A phenylalanine on one helix of the target offers a binder a broad hydrophobic surface, not far from a strand whose edge is available for backbone pairing. The target is an XRE family transcriptional regulator from Alphaproteobacteria, and the binder is an 84-residue miniprotein. All structures and effects on binding described here are predicted by computation, not measured.

Target sequence: MSETRIHPETGQELRRDTRPQTVCVGSLSRVVEVPGWYPEGDGDAIHSGEDLRAYNEAFKELREAYAARIKTVRKKLGLTQEEAGVIIGGGKRAFQKYESGRTPPSDAAVGLIEILARHPEEVATLRSFRMTAPKAIAQDTRHEGSALPVGKRIKRGVRNAAA

Starting binder: MRLIARLLLLRIKRRADLYFRFLQRRLGSRDARAIRLIFDDEDELQVVINEKKPPSEELEARAAELVREIEYIRKKLGREEEEQ

The two are predicted to dock like this:
Amino acid sequence: MSETRIHPETGQELRRDTRPQTVCVGSLSRVVEVPGWYPEGDGDAIHSGEDLRAYNEAFKELREAYAARIKTVRKKLGLTQEEAGVIIGGGKRAFQKYESGRTPPSDAAVGLIEILARHPEEVATLRSFRMTAPKAIAQDTRHEGSALPVGKRIKRGVRNAAA
Amino acid sequence: MRLIARLLLLRIKRRADLYFRFLQRRLGSRDARAIRLIFDDEDELQVVINEKKPPSEELEARAAELVREIEYIRKKLGREEEEQ
Repeated sequence: MSETRIHPETGQELRRDTRPQTVCVGSLSRVVEVPGWYPEGDGDAIHSGEDLRAYNEAFKELREAYAARIKTVRKKLGLTQEEAGVIIGGGKRAFQKYESGRTPPSDAAVGLIEILARHPEEVATLRSFRMTAPKAIAQDTRHEGSALPVGKRIKRGVRNAAA
Repeated sequence: MRLIARLLLLRIKRRADLYFRFLQRRLGSRDARAIRLIFDDEDELQVVINEKKPPSEELEARAAELVREIEYIRKKLGREEEEQ
């Protein structure tokens, strides 16, 4: 006979059970058996901290494993952590955080990392996009001799018309 | 369990609930009903998870970690009482 309990919030009958749950971090996944008090129909399950121990351990292991994979992929692409953050996204410190295992990347970042792992030549494509997208440091026209739109006071060699 | 230890555990559990609500806001949980902390009928802190619309793995893992830390503190307090 399976144990039963009453849900303290809803009054639903819950049964002691263990159900599989898939834990995903990045492109990695693992199925974990999660003990808990489960409803038979609609409703919420209840778990102790001990019930979730295997889930939490799997998440931490996958987080570390994916951090290691990110580092491996980045090195194979020939990128520093800062370059990867600029080219792939998330900023100059993003890959430091990903590779430390403390912060998993977003789904979008994971997708791009995994595509680049399979198609490393596309780094050049991303590099060209990011090179044209950064603050256009060399594109400041405020003092260069372009005839500019309204409302500017360009001191320009503008006036070579001194003659 | 002694009254003092019970009051201390209650305070710890209440602070854990506050921290978890803070984590939910930081992690951008879209549904507060997806996961929350409650006291069960044995006064143990439990994690409630919506089976149909579960939270993100990160939020679930952080909830698990928080509750396990509280369970550790509870066990440590019980051991200290036993030694006293």

Initially, the binder's second strand pairs with target Ala45 and His47, its first strand lies by target Pro8 and Glu9, and its second helix runs from target Gly49 to that phenylalanine, Phe59. Each mutant is compared with the parent sequence, the best design so far, and every swap is in the binder.

The first mutant has alanine in place of Val48, a strand residue resting on target Asp44, and glutamine in place of Glu51, a loop residue against target Tyr38 and Ala45. It ranks higher and becomes the parent sequence. Ala48 only grazes the target, Gln51 keeps the Ala45 contact, and binder Asp40 and Gln46 lose their links to target Arg5 and Ser48, respectively. The contacts do not explain the gain, though shedding a negative charge near target Asp42 and Asp44 may help.

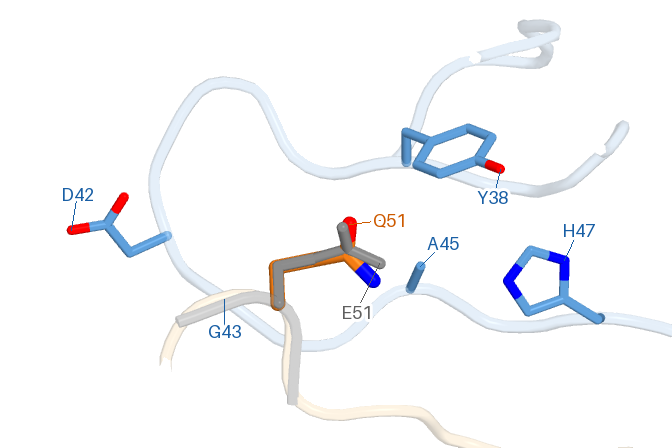
Glutamine in place of Glu51 near target Tyr38 and Ala45, with the old side chain gray, the new one orange and target residues blue. In every panel, a dashed line is a polar contact in that particular model; some don't hold up in repeat predictions, and the text doesn't count them.

Next come leucine in place of Gln51, lysine in place of Glu58 and alanine in place of Glu65. The old residues touch target Ala45, Phe59 with Pro104, and Lys60, respectively. This mutant ranks far lower, and no reliable binding arrangement emerges. Removing two acids near target Lys60 may be unfavorable, but the swaps cannot be separated.

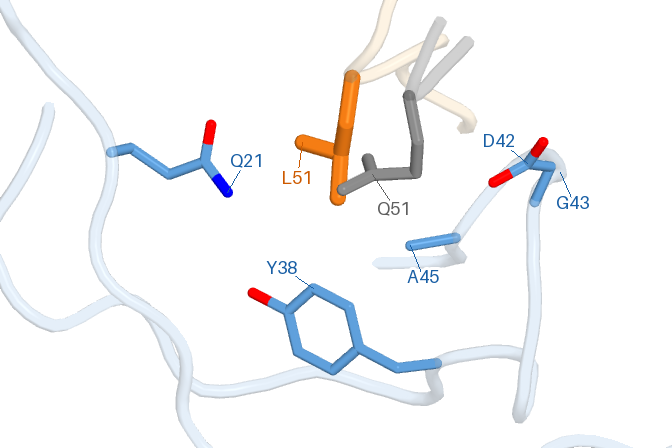
Leucine in place of Gln51, with target Tyr38, Gly43 and Ala45.

Methionine in place of Ile49, which pairs with the backbone of target Ala45 and leans on His47, accompanies lysine in place of Ala61, which faces target Phe59. The pair ranks far lower and cannot be placed with confidence. Methionine may support the strand less well, or lysine may crowd the aromatic ring.

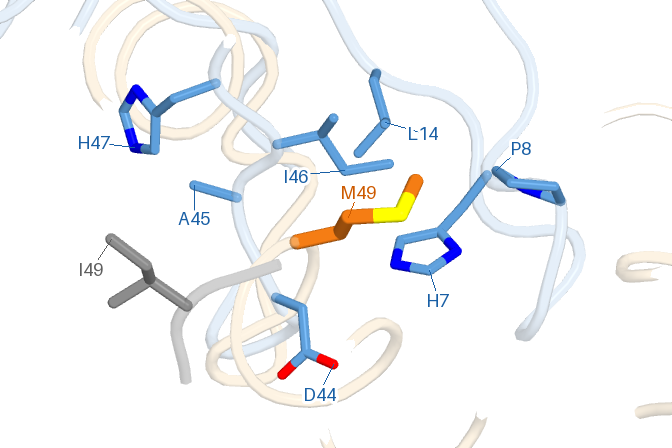
Methionine in place of Ile49, overlaid on the earlier pose beside target Ala45 and His47.

Isoleucine in place of Glu60 alters a helix position lying against target Tyr55. The mutant ranks higher and is carried forward. Ile60 keeps that contact, binder Glu57 also reaches Tyr55, Ala48 settles on target Asp44, and Gln51 gains a backbone hydrogen bond to target Gly43. A hydrocarbon side chain probably suits the ring better than a carboxylate, which is costly to withdraw from water.

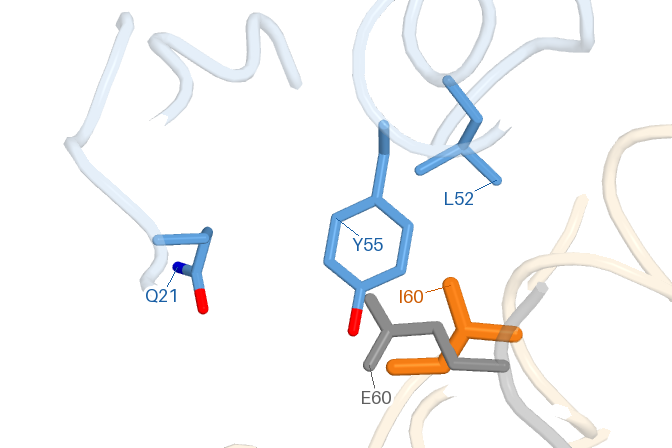
Isoleucine in place of Glu60, with target Leu52 and Tyr55.

Another mutant combines leucine in place of Gln46, proline in place of Lys52 and asparagine in place of Arg62. Gln46 hydrogen-bonds to target Arg5, Lys52 forms a salt bridge with target Asp42, and Arg62 sits near the like-charged target Arg63. It ranks lower. Leu46 contacts target Ile46 and Ser48, Pro52 skims the target loop, and Asn62 makes no lasting contact. The lost polar bonds plausibly outweigh a new bridge from binder Glu44 to Arg5.

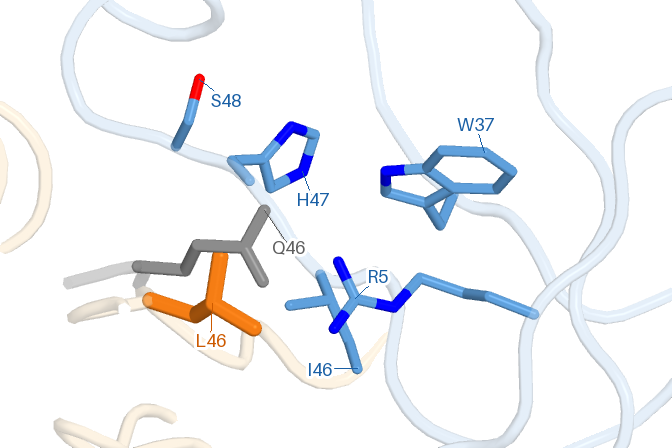
Leucine in place of Gln46, with target Arg5, Ile46 and Ser48.

Tyrosine in place of Arg36, serine in place of Gln46 and tyrosine in place of Val67 change the partners of target Glu9, Arg5 and Gly49, respectively. The result ranks far lower, with no dependable pose. Loss of the Glu9 salt bridge, serine's short reach or bulk against the glycine could each contribute.

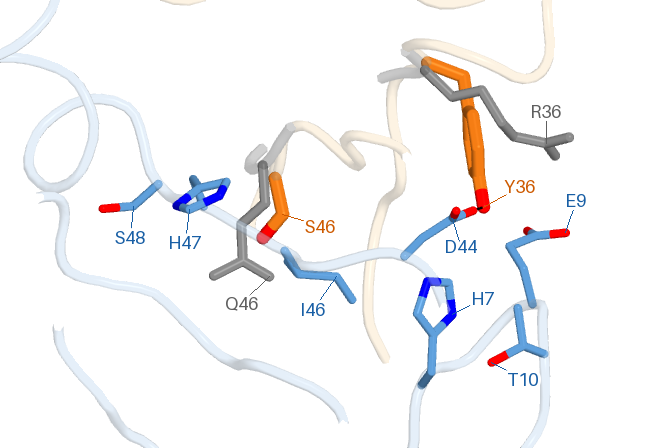
Tyrosine in place of Arg36 and serine in place of Gln46, with target Glu9, Asp44 and Ile46.

Alanine in place of Ile38, which covers target Pro8 and Glu9, is tested with leucine in place of Ala61, next to target Asn56 and Phe59. This mutant also ranks far lower, its position left uncertain. Both enlargements of Ala61 accompany a large drop, suggesting little room there, although stripping back Ile38 could equally be responsible here.

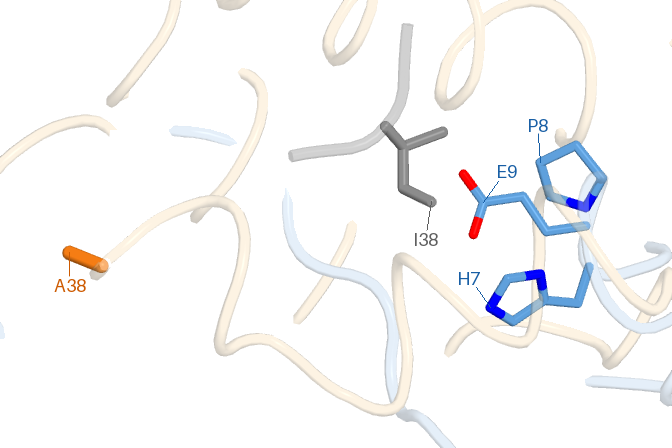
Alanine in place of Ile38, overlaid on the earlier pose beside target Pro8 and Glu9.

Glutamine in place of Asn50, which brushes target Gly43 and Asp44, comes with leucine in place of Glu58, on target Phe59. The ranking is about level, so the parent sequence stays. Both newcomers keep the old contacts, suggesting that position 58 needs no charge to lie against the ring.

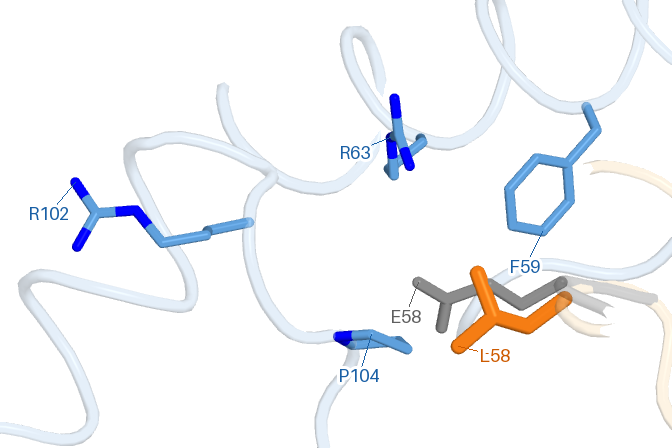
Leucine in place of Glu58, with target Phe59 and Pro104.

The following mutant carries valine in place of Ile38, on target Pro8 and Glu9; isoleucine in place of Pro55, a loop residue with no steady partner; and leucine in place of Arg68, on target Gly49 and Arg53. It ranks higher, and all three swaps are kept. Val38 and Leu68 preserve those contacts, while Ile55 stays clear. Binder Asn50 now hydrogen-bonds to target Asp44, and Glu71 engages target Gly49 and the Glu50 backbone. Relief of repulsion with Arg53 is a plausible cause, though no swap is isolated.

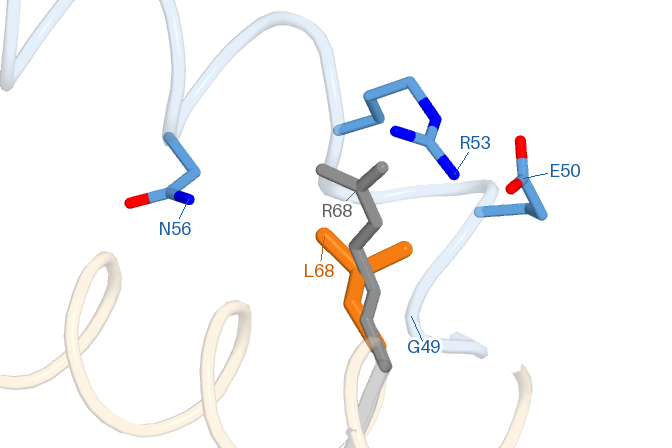
Leucine in place of Arg68, with target Gly49 and Arg53.

Glutamate in place of Lys52 and methionine in place of Glu65 alter the residues that form salt bridges with target Asp42 and Lys60, respectively. The ranking hardly moves, and neither swap is retained. Glu52 sits near the like-charged Asp42 but gains a hydrogen bond to the target Gly43 backbone, while Met65 only skims Lys60. The bridges appear dispensable, or the new bond compensates.

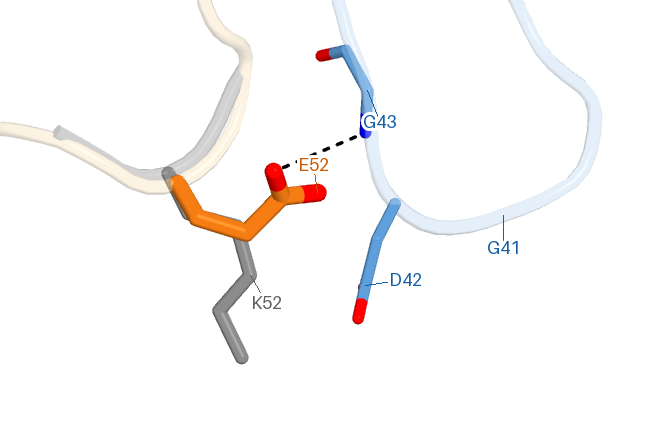
Glutamate in place of Lys52, with target Asp42 and Gly43.

Phenylalanine in place of Gln46 changes just the residue that bonds to target Arg5 and touches Ile46. It ranks far lower. The ring lies against target Arg5, Ile46 and His47, but the binder shifts, losing hydrogen bonds from Asn50 to target Asp44 and from Glu57 to target Cys24. A bulky group lacking glutamine's amide seems to unsettle even distant contacts.

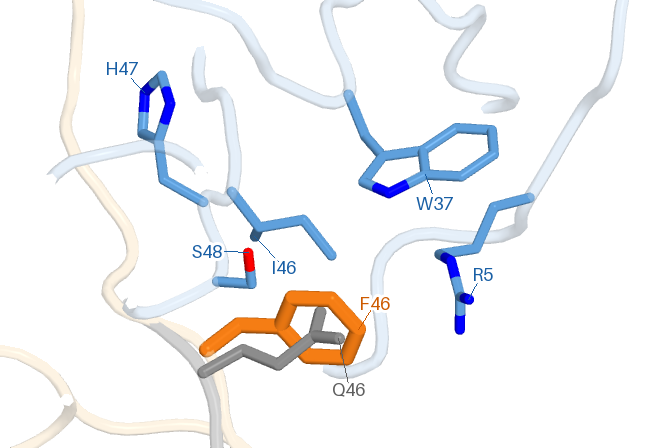
Phenylalanine in place of Gln46, with target Arg5, Ile46 and His47.

A further mutant has leucine in place of Ala48, on target Asp44; isoleucine in place of Gln51, on target Tyr38, Pro39 and Ala45; and aspartate in place of Glu65, bridged to target Lys60. The combination ranks far lower. Asp65 keeps its bridge, but Leu48 reaches toward target His7, Glu9 and Ile46, and Ile51 touches only target Gly43, without the backbone bond. Binder Arg36 and Lys52 lose bridges to target Asp44 and Asp42, perhaps because the new bulk distorts the strand's fit.

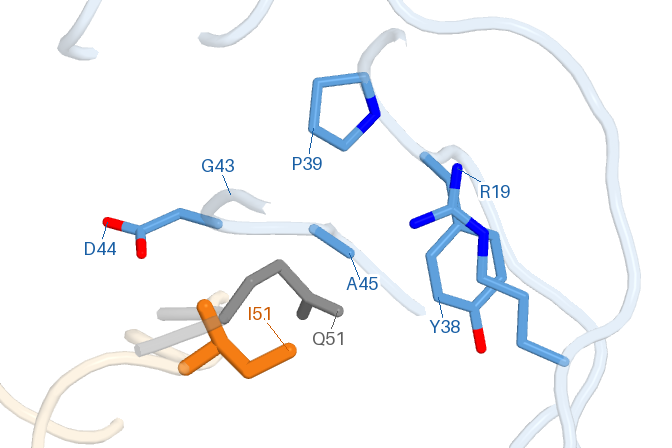
Isoleucine in place of Gln51, with target Tyr38, Pro39 and Gly43.

Arginine in place of Gln46, the partner of target Arg5, is joined by tyrosine in place of Glu71, which bonds to the backbone of target Gly49 and Glu50. This mutant ranks lower. Arg46 lies along target Ile46 to Ser48 without the Arg5 bond, and Tyr71 finds no stable contact. Glutamate probably caps the start of the target helix, accepting hydrogen bonds from exposed backbone amides, and either loss could matter.

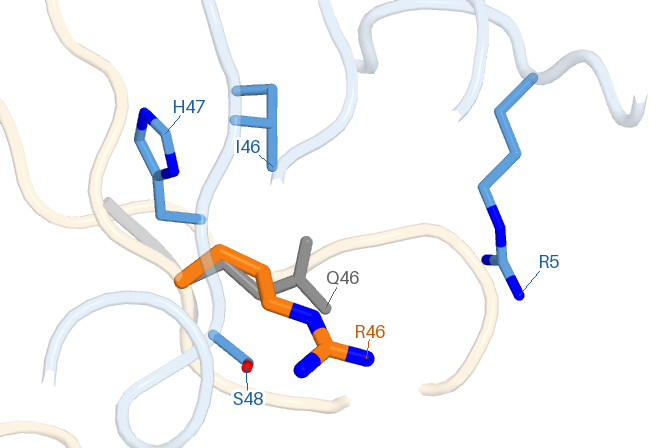
Arginine in place of Gln46, with target Arg5, His47 and Ser48.

Leucine in place of Gln51 returns on its own, where glutamine nestles against target Tyr38, Pro39 and Ala45 and bonds to the Gly43 backbone. It ranks lower. Leucine only brushes target Gln21 and Tyr38, and binder Asn50 and Lys52 lose their bonds to target Asp44 and Asp42. Glutamine apparently helps seat the whole loop.

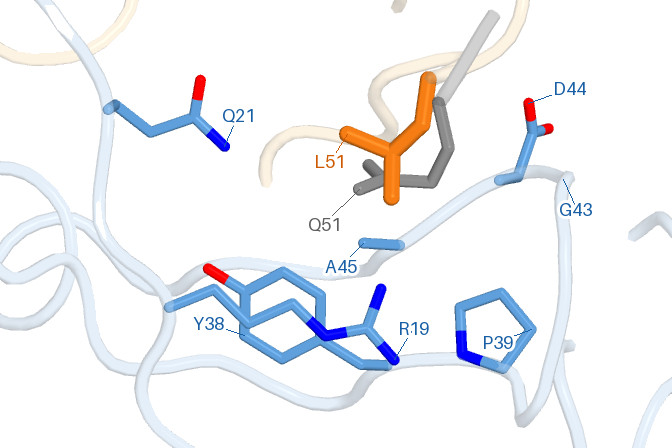
Leucine in place of Gln51, with target Gln21, Tyr38 and Gly43.

Asparagine in place of Phe39 changes a first-strand residue in only faint contact with target Pro8. The mutant ranks far lower. Asn39 has no steady partner, and the binder adopts a different pose. So slight a contact cannot explain this; the ring may instead support the binder's own fold.

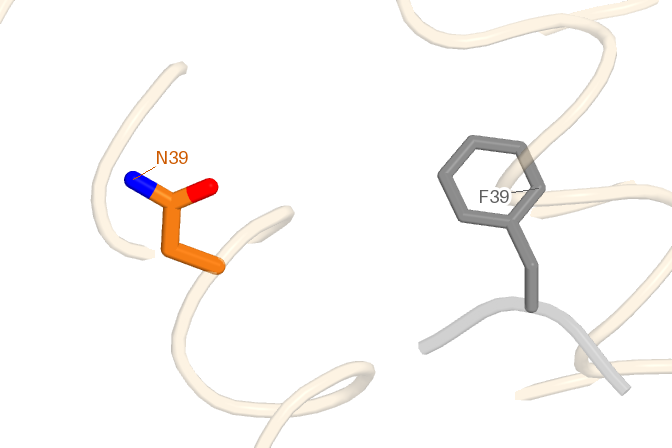
Asparagine in place of Phe39, with the old binder overlaid on the new pose and no target residue near enough to draw.

The best design overall carries Val38, Ala48, Gln51, Ile55, Ile60 and Leu68. It ranks far higher than the starting binder, and its interface is predicted with confidence.

Final binder: MRLIARLLLLRIKRRADLYFRFLQRRLGSRDARAIRLVFDDEDELQVAINQKKPISEELIARAAELVLEIEYIRKKLGREEEEQ

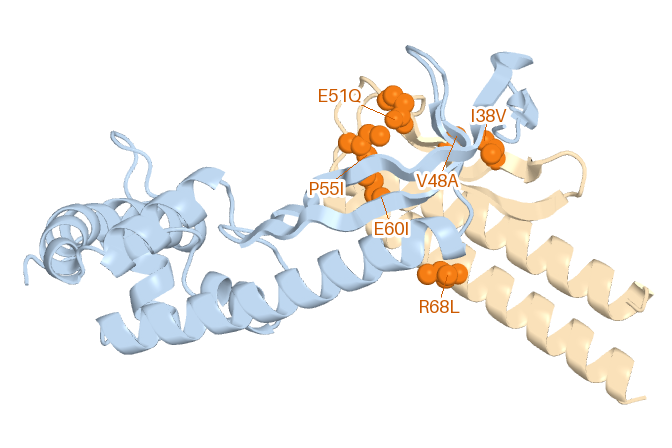
The final complex, with the target pale blue, the binder pale orange and side chains that differ from the start as orange spheres.

The predictions favor a binder whose Val47 and Ile49 pair with the backbone of target His47 and Ala45, flanked by glutamines at 46, for target Arg5, and at 51, for the surface around target Tyr38. On the binder's helix, they favor hydrophobic isoleucine at 60 against target Tyr55. With less certainty, because the swaps come in groups, they favor alanines at 48 and 61, a branched residue at 38 over target Pro8, leucine at 68 beside target Arg53, Arg36 opposite target Glu9 and Glu71 at the start of the target helix. Binder positions 52, 58 and 65 appear more tolerant. The changes to avoid are an aromatic ring at 46, leucine at 51, a small polar residue in place of Phe39 and, probably, added bulk at 48 or 61.